Shaping an antibody against the lectin domain of Arabidopsis beta-galactosidase 13

The target is the SUEL-type lectin domain of beta-galactosidase 13 from Arabidopsis thaliana: DDVHLTANLKCSGTKKISAVEFASFGNPNGTCGNFTLGSCNAPVSKKVVEKYCLGKAECVIPVNKSTFEQDKKDSCPKVEKKLAVQVKCG

The starting design is an antibody Fv with heavy-chain and light-chain variable domains: VH: QVQLVQSGAEVKKPGSSVKVSCKASGYTFTDHGISWVRQAPGQGLEYLGIISPYNGNTNYNEKFKGRVTITADKSTSTAYMELSSLRSEDTAVYYCARDNDRDISGLINLRVWGQGTMVTVSS VL: DVVMTQSPLSLPVTLGQPASISCRSSQSLDDSDGYALVYWFQQRPGQSPRRLIYEVSDRSSGVPDRFSGSGSGTDFTLKISRVEAEDVGVYYCMQDSVRGPTFGQGTKLEIK

The two are predicted to dock like this:
């Protein structure tokens, strides 16, 4: 639960992250450009990523429960959680 | 168990500074941000700012920028809030509260609060 | 800056009756998925604030289920289904969806 996983996002050149197009902490499916929600998703995922990343050239998001799940009971305790994020640079 | 214990009440003159301490225990100090909130007598809550003890980064409420300084001492697991150029309107109870986010970029949690420190500014 | 406006500011309630506190923001707090970061705090006389509700409707651990939160957009509500003597205090909403935390001015709940 204190694994050192992070999601590192960086825009090229002088561009900054202008929008979060997809965000899901849980068991999302797919790859870049084709992400879809799985059966387990923290509903606050987009807000969290926005707080870390909007307006920045780069951001580092901790991929763990404490970042995405406040006091909420873990409804998916057997699911290995991961984060899928897609942003728009501009 | 998680606890935040604050320093005792202070009486200050206008124009001076006050520094309130908040000692944390029951968890890894550098894993969580520390926020500061105040409450003037008979008034509501007002957010002052937050520090990450991990990296020292801060975010301040613009109303107080330039007068408030929030710091943290990893070796004593203690956060501090200093407010300068005190006025009578700064008379308030000052609270520290623990955030869930280490880097202070994410969600504000405010579940664990210190007991409060009364700061009275009078001439 | 987002302004959070509570109503009523003073709420006398008969023991055992429901109570409802409204909090309105100066702009929508919803993201594109309809999700908002709105919190409710209770401050009993002489005590530190206590978080009751986070993320609009989720109760903090140890908070009785007679407390419920709801709302979206600019309008958010805290309801107490049956007020008990221990519920006396001041209630604050707070938002963290748009530019830092902003509190409402508070609603003082009293038993009449």
């Amino acid at each position: 639960d204190d694994v050192h996983l992070t999601a590192n996002l960086k825009c090229s050149g002088t561009k900054k992250i202008s929008a979060v197009e997809f965000a899901s902490f849980g068991n999302p499916n797919g790859t870049c450009g084709n992400f879809t929600l799985g059966s387990c998703n923290a509903p606050v995922s987009k807000k969290v990523v926005e707080k870390y990343c909007l307006g920045k050239a780069e951001c580092v998001i901790p991929v763990n429960k404490s970042t995405f799940e406040q006091d909420k009971k873990d409804s998916c305790p057997k699911v290995e959680k991961k984060l899928a994020v897609q942003v728009k640079c501009g | 168990q998680v606890q935040l214990v604050q320093s005792g009440a202070e009486v200050k003159k206008p124009g001076s500074s006050v520094k309130v301490s908040c000692k944390a225990s029951g968890y890894t100090f550098t894993d969580h941000g520390i926020s500061w909130v105040r409450q003037a007598p008979g008034q509501g809550l007002e957010y002052l700012g937050i520090i990450s003890p991990y990296n020292g980064n801060t975010n301040y409420n613009e109303k107080f920028k330039g007068r408030v300084t929030i710091t943290a001492d990893k070796s004593t697991s203690t956060a501090y809030m200093e407010l300068s150029s005190l006025r009578s309107e700064d008379t308030a109870v000052y609270y520290c509260a623990r955030d869930n986010d280490r880097d202070i970029s994410g969600l504000i949690n405010l579940r664990v609060w210190g007991q409060g420190t009364m700061v009275t500014v009078s001439s | 800056d987002v302004v959070m406006t509570q109503s009523p500011l003073s709420l006398p309630v008969t023991l055992g009756q429901p109570a409802s506190i409204s909090c309105r923001s100066s702009q929508s707090l919803d993201d594109s998925d309809g999700y908002a970061l709105v919190y409710w705090f209770q401050q009993r006389p002489g005590q530190s604030p206590r978080r009751l509700i986070y993320e609009v409707s989720d109760r903090s651990s140890g908070v009785p289920d007679r407390f419920s939160g709801s709302g979206s957009g600019t309008d958010f509500t805290l309801k107490i289904s049956r007020v008990e003597a221990e519920d006396v205090g001041v209630y604050y909403c707070m938002q963290d969806s748009v530019r830092g935390p902003t509190f409402g001015q508070g609603t003082k709940l009293e038993i009449k």

Residues are numbered sequentially along each chain. Every structure here, and every gain, loss or lack of effect, is computed rather than measured.

The antibody sits against a helix of the target and a neighbouring loop. Light-chain CDR-L1 covers target P43, V44, K46 and K47, while CDR-L3 reaches target K51 farther along the helix. Heavy-chain CDR-H3 spans target V48, K51, Y52, S66, Q70 and D71. Light-chain CDR-L2 and nearby framework residues meet the target loop from Q70 to K72. Each mutation is made on the best design so far, called the working design.

Problem. What happens when light-chain Y35W puts a larger ring in CDR-L1?

Solution. Computed binding probably goes down, so the starting design stays. Tyrosine rests against target P43 and V44, whereas tryptophan keeps only P43. Nearby, light-chain D33 loses its salt bridge to target K46, although the heavy chain gains some polar contacts. The double ring may fit poorly at the start of the helix.

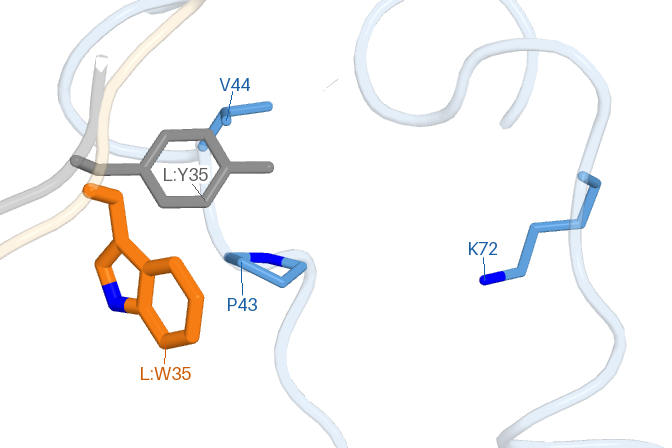
Light-chain Y35W beside target P43, V44 and K72, with the old side chain gray, the new one orange and target residues blue. Throughout, dashed lines are the polar contacts of just the one model drawn; the text follows the consensus of the predictions, so the two can differ.

Problem. How does light-chain D96E, a longer acid in CDR-L3, fare?

Solution. The modelled interface improves slightly, and the mutation joins the working design. Glutamate keeps the salt bridge to target K51 but gives up a backbone hydrogen bond to it, while the backbone of heavy-chain G106 gains one. The extra length may let the lysine settle between the two antibody chains.

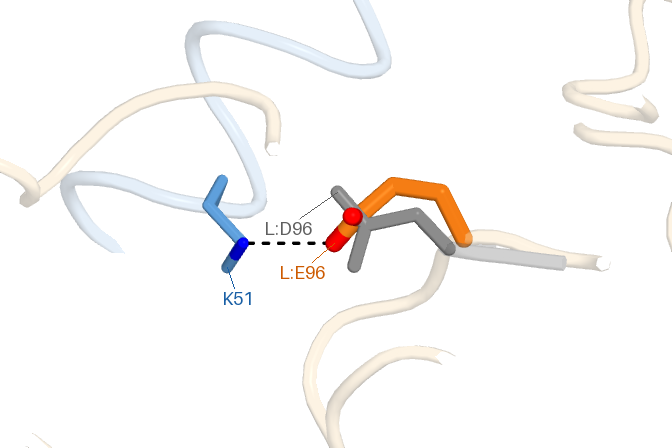
Light-chain D96E with target K51.

Problem. What does the framework mutation light-chain Y54W do?

Solution. Computed binding goes down, and tyrosine stays. It lies against target D71 and K72 and hydrogen-bonds to the K72 backbone. Tryptophan shifts to target E69 and Q70 and makes no such bond, which suggests that the broader ring cannot take the same seat on this loop.

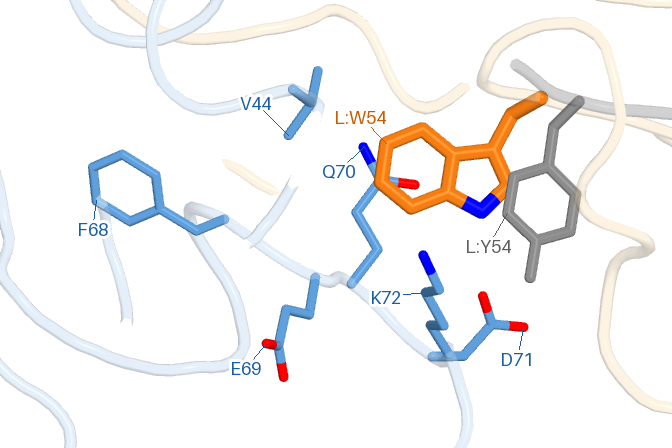
Light-chain Y54W with target V44 and the stretch from F68 to K72.

Problem. Heavy-chain R102K exchanges one positive side chain for another in CDR-H3. What follows?

Solution. Computed binding is about the same, and the mutation is not kept. Arginine only grazes target H4, and lysine leans on target V3 instead. Neighbouring heavy-chain residues gain hydrogen bonds while the light chain loses salt bridges to target K72, changes that may offset each other.

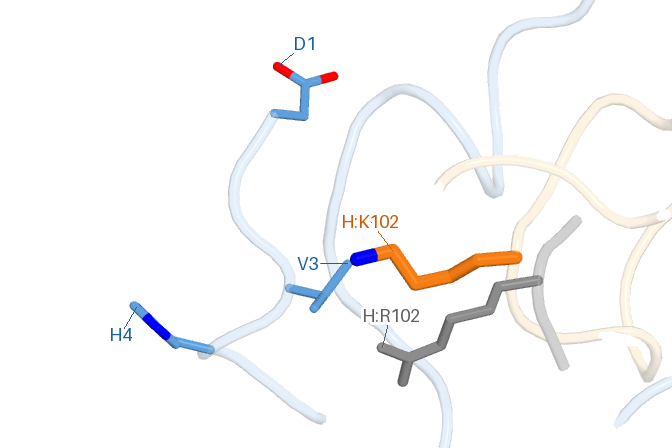
Heavy-chain R102K near target D1, V3 and H4.

Problem. What is the effect of reversing a CDR-L1 charge with light-chain D31R?

Solution. The modelled interface deteriorates sharply, so aspartate remains. It sits against target K46 and K47, where a negative charge complements the lysines. With arginine, the antibody cannot be placed reliably, leaving no new contacts to interpret. Repulsion from the lysines is a plausible cause, perhaps along with added bulk.

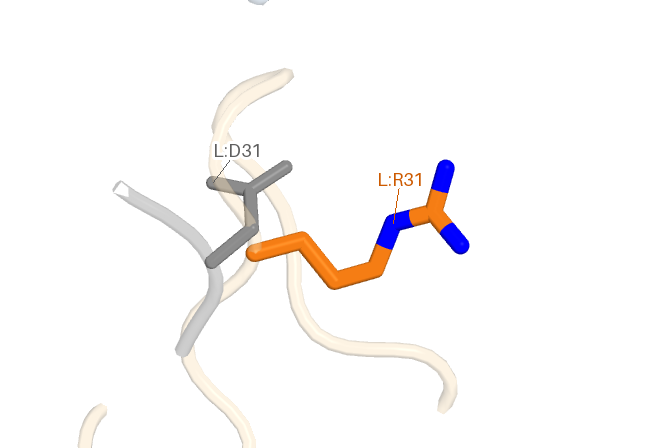
Light-chain D31R with the old binder overlaid on the new pose and no target residue near enough to draw.

Problem. Light-chain Y35F removes a hydroxyl from CDR-L1. How does the design respond?

Solution. Computed binding goes up, and F35 is carried forward. Phenylalanine retains the packing against both target P43 and V44. Light-chain Y39 and Y54 gain contacts with target Q70, although salt bridges to target K72 disappear. Taken with the tryptophan design, this suggests that the nonpolar patch prefers a single, plain ring.

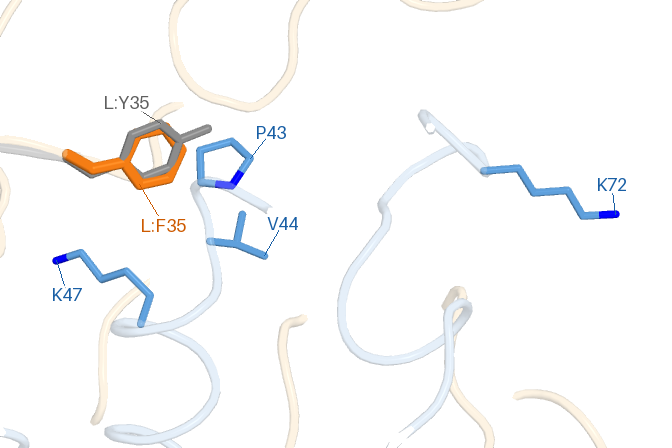
Light-chain Y35F with target P43, V44, K47 and K72.

Problem. What comes of shortening a polar CDR-H3 side chain with heavy-chain N109S?

Solution. The modelled interface holds about level, and the working design keeps asparagine. Serine turns a marginal contact with target Q70 into a hydrogen bond, but light-chain Y39 stops packing against that glutamine and light-chain E55 loses a salt bridge to target K73. A new hydrogen bond need not bring a net gain.

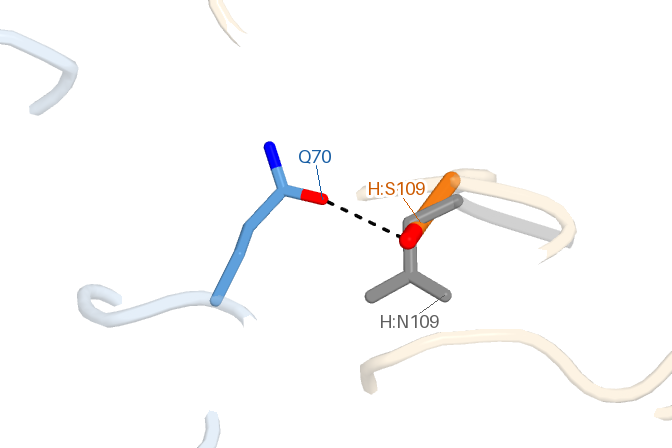
Heavy-chain N109S beside target Q70.

Problem. How does a ring in place of a CDR-H3 glycine fare in heavy-chain G106Y?

Solution. The modelled interface deteriorates, and glycine stays. Tyrosine packs against and hydrogen-bonds to target Y52 and T67, but the glycine's backbone bond to target K51 is lost. So is the salt bridge from heavy-chain R111 to target D71. Making room for the ring may displace interactions worth more than those it adds.

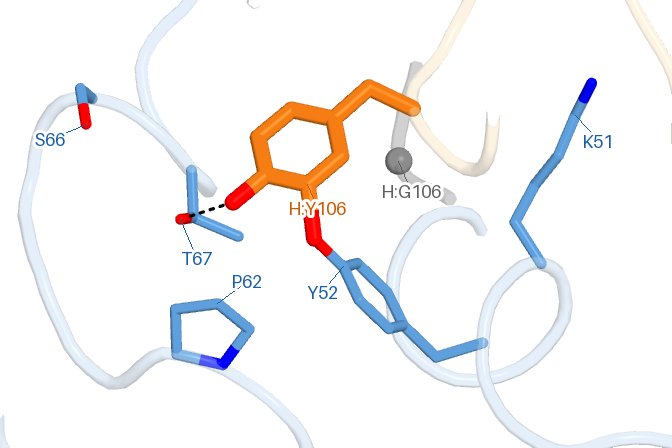
Heavy-chain G106Y among target K51, Y52, P62, S66 and T67.

Problem. Heavy-chain I108Q makes a nonpolar CDR-H3 position polar. What is the result?

Solution. Computed binding goes up, and Q108 enters the working design. Both side chains only brush target K51 in this comparison, so direct contacts do not explain the gain. An amide may suit the lysine's surroundings better. The loop also gains packing, with heavy-chain N100 and N109 against target Q70 and heavy-chain D101 against target T67.

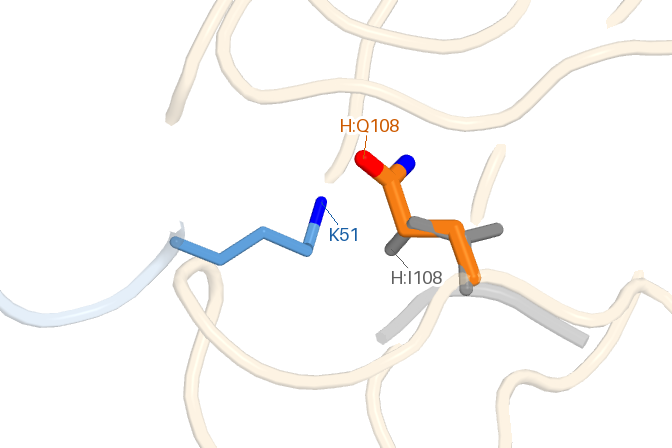
Heavy-chain I108Q near target K51.

Problem. What happens when light-chain S97D adds an acid to CDR-L3?

Solution. The modelled interface improves slightly, and the mutation is kept. The serine's backbone hydrogen bond to target K51 gives way to a glancing contact, while light-chain F35 gains packing against target K47. The contacts offer no clear explanation, though extra negative charge near the lysine-rich helix may help at a distance.

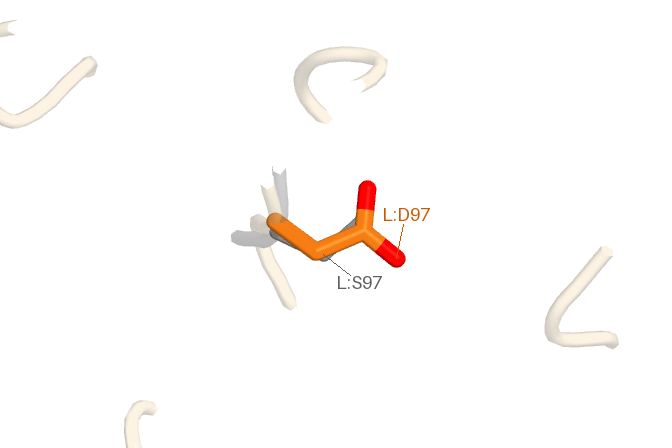
Light-chain S97D, with no target residue close enough to show.

Problem. What does removing a CDR-H3 side chain with heavy-chain S105G do?

Solution. Computed binding goes down slightly, so serine stays. It rests on target Y52 and hydrogen-bonds to target K56, whereas glycine only skims target V48, K51 and Y52. Losing those serine contacts probably accounts for the small cost.

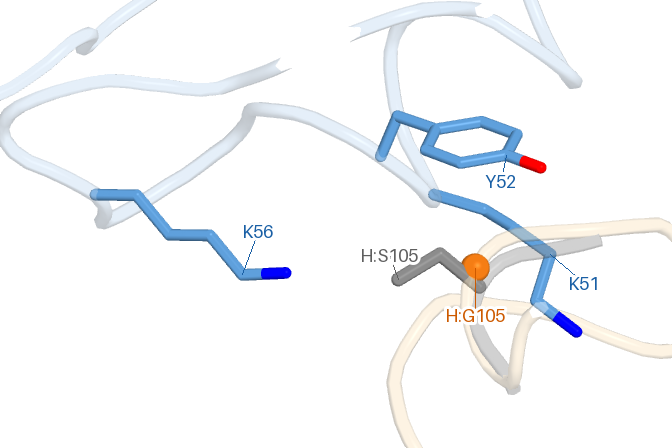
Heavy-chain S105G with target K51, Y52 and K56.

Problem. How does heavy-chain S105Y fare at the same position?

Solution. Computed binding is essentially unchanged, and the mutation is set aside. Tyrosine preserves the hydrogen bond to target K56 and packs against target K51, Y52 and K56, but heavy-chain G106 loses its backbone bond to K51. Together, the variants suggest that a hydroxyl reaching K56 is useful and extra bulk adds little.

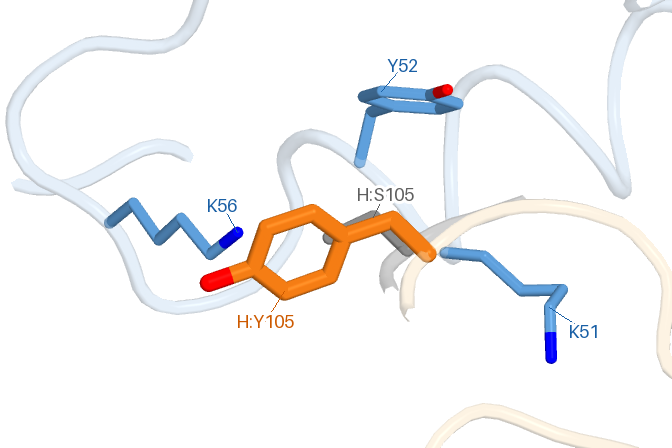
Heavy-chain S105Y with target K51, Y52 and K56.

Problem. Heavy-chain D101T removes a charge from CDR-H3. What follows?

Solution. The modelled interface is about as good as before, and aspartate is retained. Its hydrogen bonds to target Y52 and T67 vanish, and threonine makes only faint contact there. Heavy-chain R102 may compensate through a new salt bridge to target D2 and a hydrogen bond to target H4.

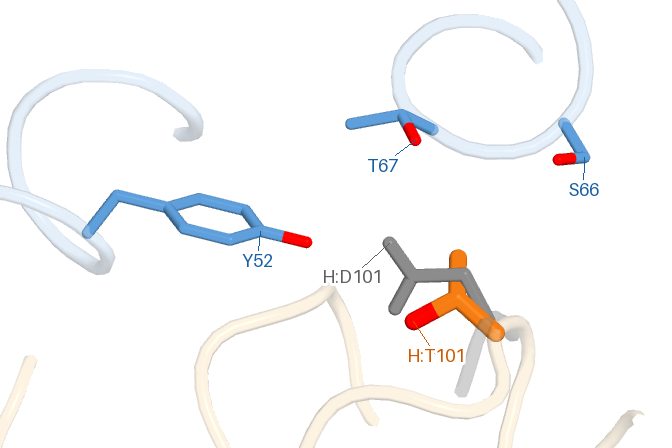
Heavy-chain D101T near target Y52, S66 and T67.

Problem. What is the effect of heavy-chain N100H, which swaps an amide for an imidazole in CDR-H3?

Solution. Computed binding hardly moves, leaving the working design as it is. Histidine keeps the hydrogen bond to the backbone of target S66 and adds contacts with target E69 and Q70. Next door, heavy-chain D101 loses its hold on target T67, which may cancel the benefit.

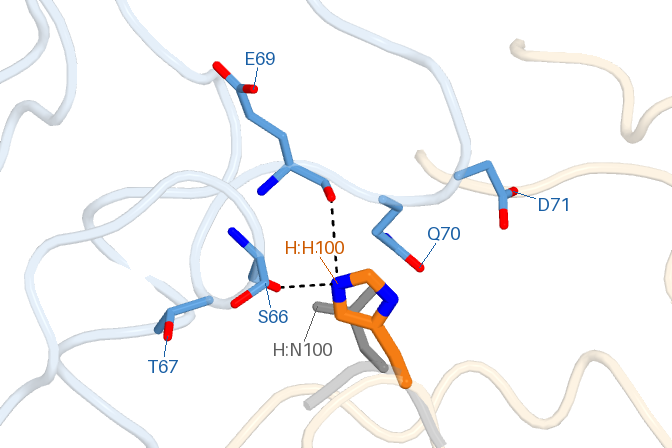
Heavy-chain N100H with target S66, T67, E69, Q70 and D71.

Problem. How does the design respond to a large aromatic in CDR-H3, heavy-chain D101W?

Solution. Computed binding goes down, and aspartate again stays. Tryptophan lies against target H4, S66 and T67 and still hydrogen-bonds to T67, but the bond to target Y52 goes, as does that from heavy-chain S105 to target K56. Threonine loses these too without a net penalty, so bulk or weaker compensation is a likelier cause.

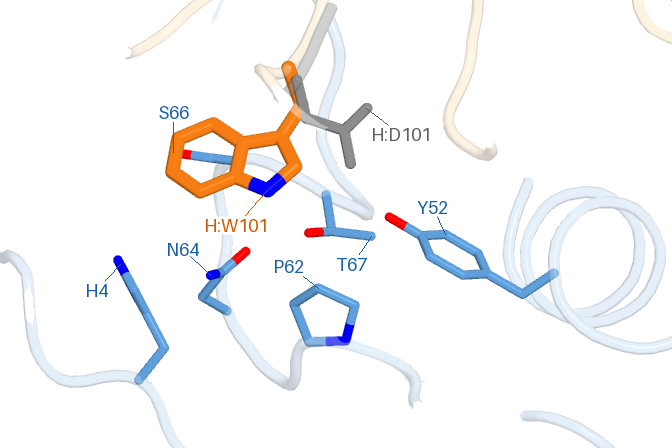
Heavy-chain D101W among target H4, Y52, P62, N64, S66 and T67.

Problem. What happens when light-chain S60R adds a positive charge to CDR-L2?

Solution. The modelled interface deteriorates greatly, and the mutation is dropped. Either residue scarcely reaches target D71, so local contacts do not explain the loss. The changes appear in CDR-L1, where light-chain L29 loses its backbone bond to target K47 and light-chain D31 leaves target K46 and comes near the like-charged target E50. This may reflect a shift in how the antibody sits.

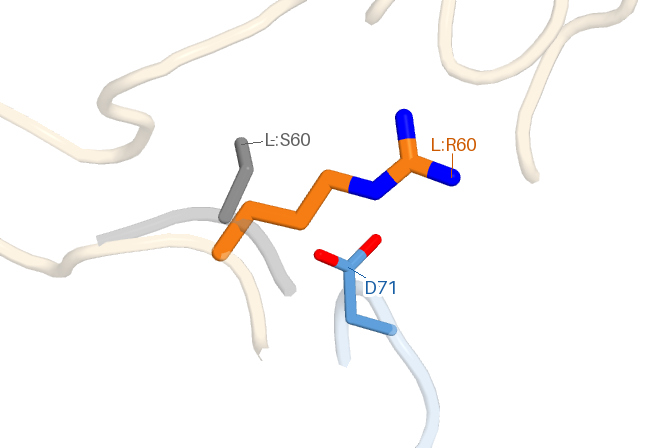
Light-chain S60R near target D71.

The best design overall carries light-chain Y35F, D96E and S97D together with heavy-chain I108Q: VH: QVQLVQSGAEVKKPGSSVKVSCKASGYTFTDHGISWVRQAPGQGLEYLGIISPYNGNTNYNEKFKGRVTITADKSTSTAYMELSSLRSEDTAVYYCARDNDRDISGLQNLRVWGQGTMVTVSS VL: DVVMTQSPLSLPVTLGQPASISCRSSQSLDDSDGFALVYWFQQRPGQSPRRLIYEVSDRSSGVPDRFSGSGSGTDFTLKISRVEAEDVGVYYCMQEDVRGPTFGQGTKLEIK

Its computed binding is far above that of the start, and its interface is predicted with confidence. In this model, heavy-chain Q108 hydrogen-bonds to target K51.

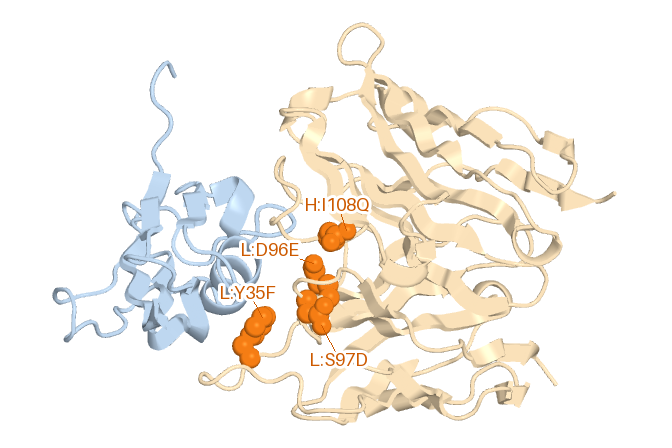
The whole final complex, with the target pale blue, the binder pale orange and side chains that differ from the start as orange spheres.

The predictions favor a binder that meets the lysines of the target helix with acidic and polar groups. Light-chain D31, S32 and D33 serve target K46, while light-chain E96, heavy-chain Q108 and the backbone of heavy-chain G106 gather around target K51, with light-chain D97 nearby. The nonpolar patch at target P43, V44 and V48 is covered by a plain ring at light-chain F35 and by heavy-chain L107.

On the target loop, the favored design gives Q70 hydrogen bonds from heavy-chain N109 and light-chain Y39 and E55. It pairs target D71 with heavy-chain R111 and light-chain R51, and target K73 with light-chain E55 and D58, though most of these positions are untested by mutation. Heavy-chain position 105 does slightly better with a hydroxyl-bearing side chain than with none, and heavy-chain positions 100, 101, 102 and 109 tolerate the polar replacements tried.

The predictions argue most strongly against arginine at light-chain positions 31 and 60. They also disfavor tyrosine at heavy-chain 106 and tryptophan at heavy-chain 101, light-chain 54 and probably light-chain 35, even where the larger residue makes new contacts of its own.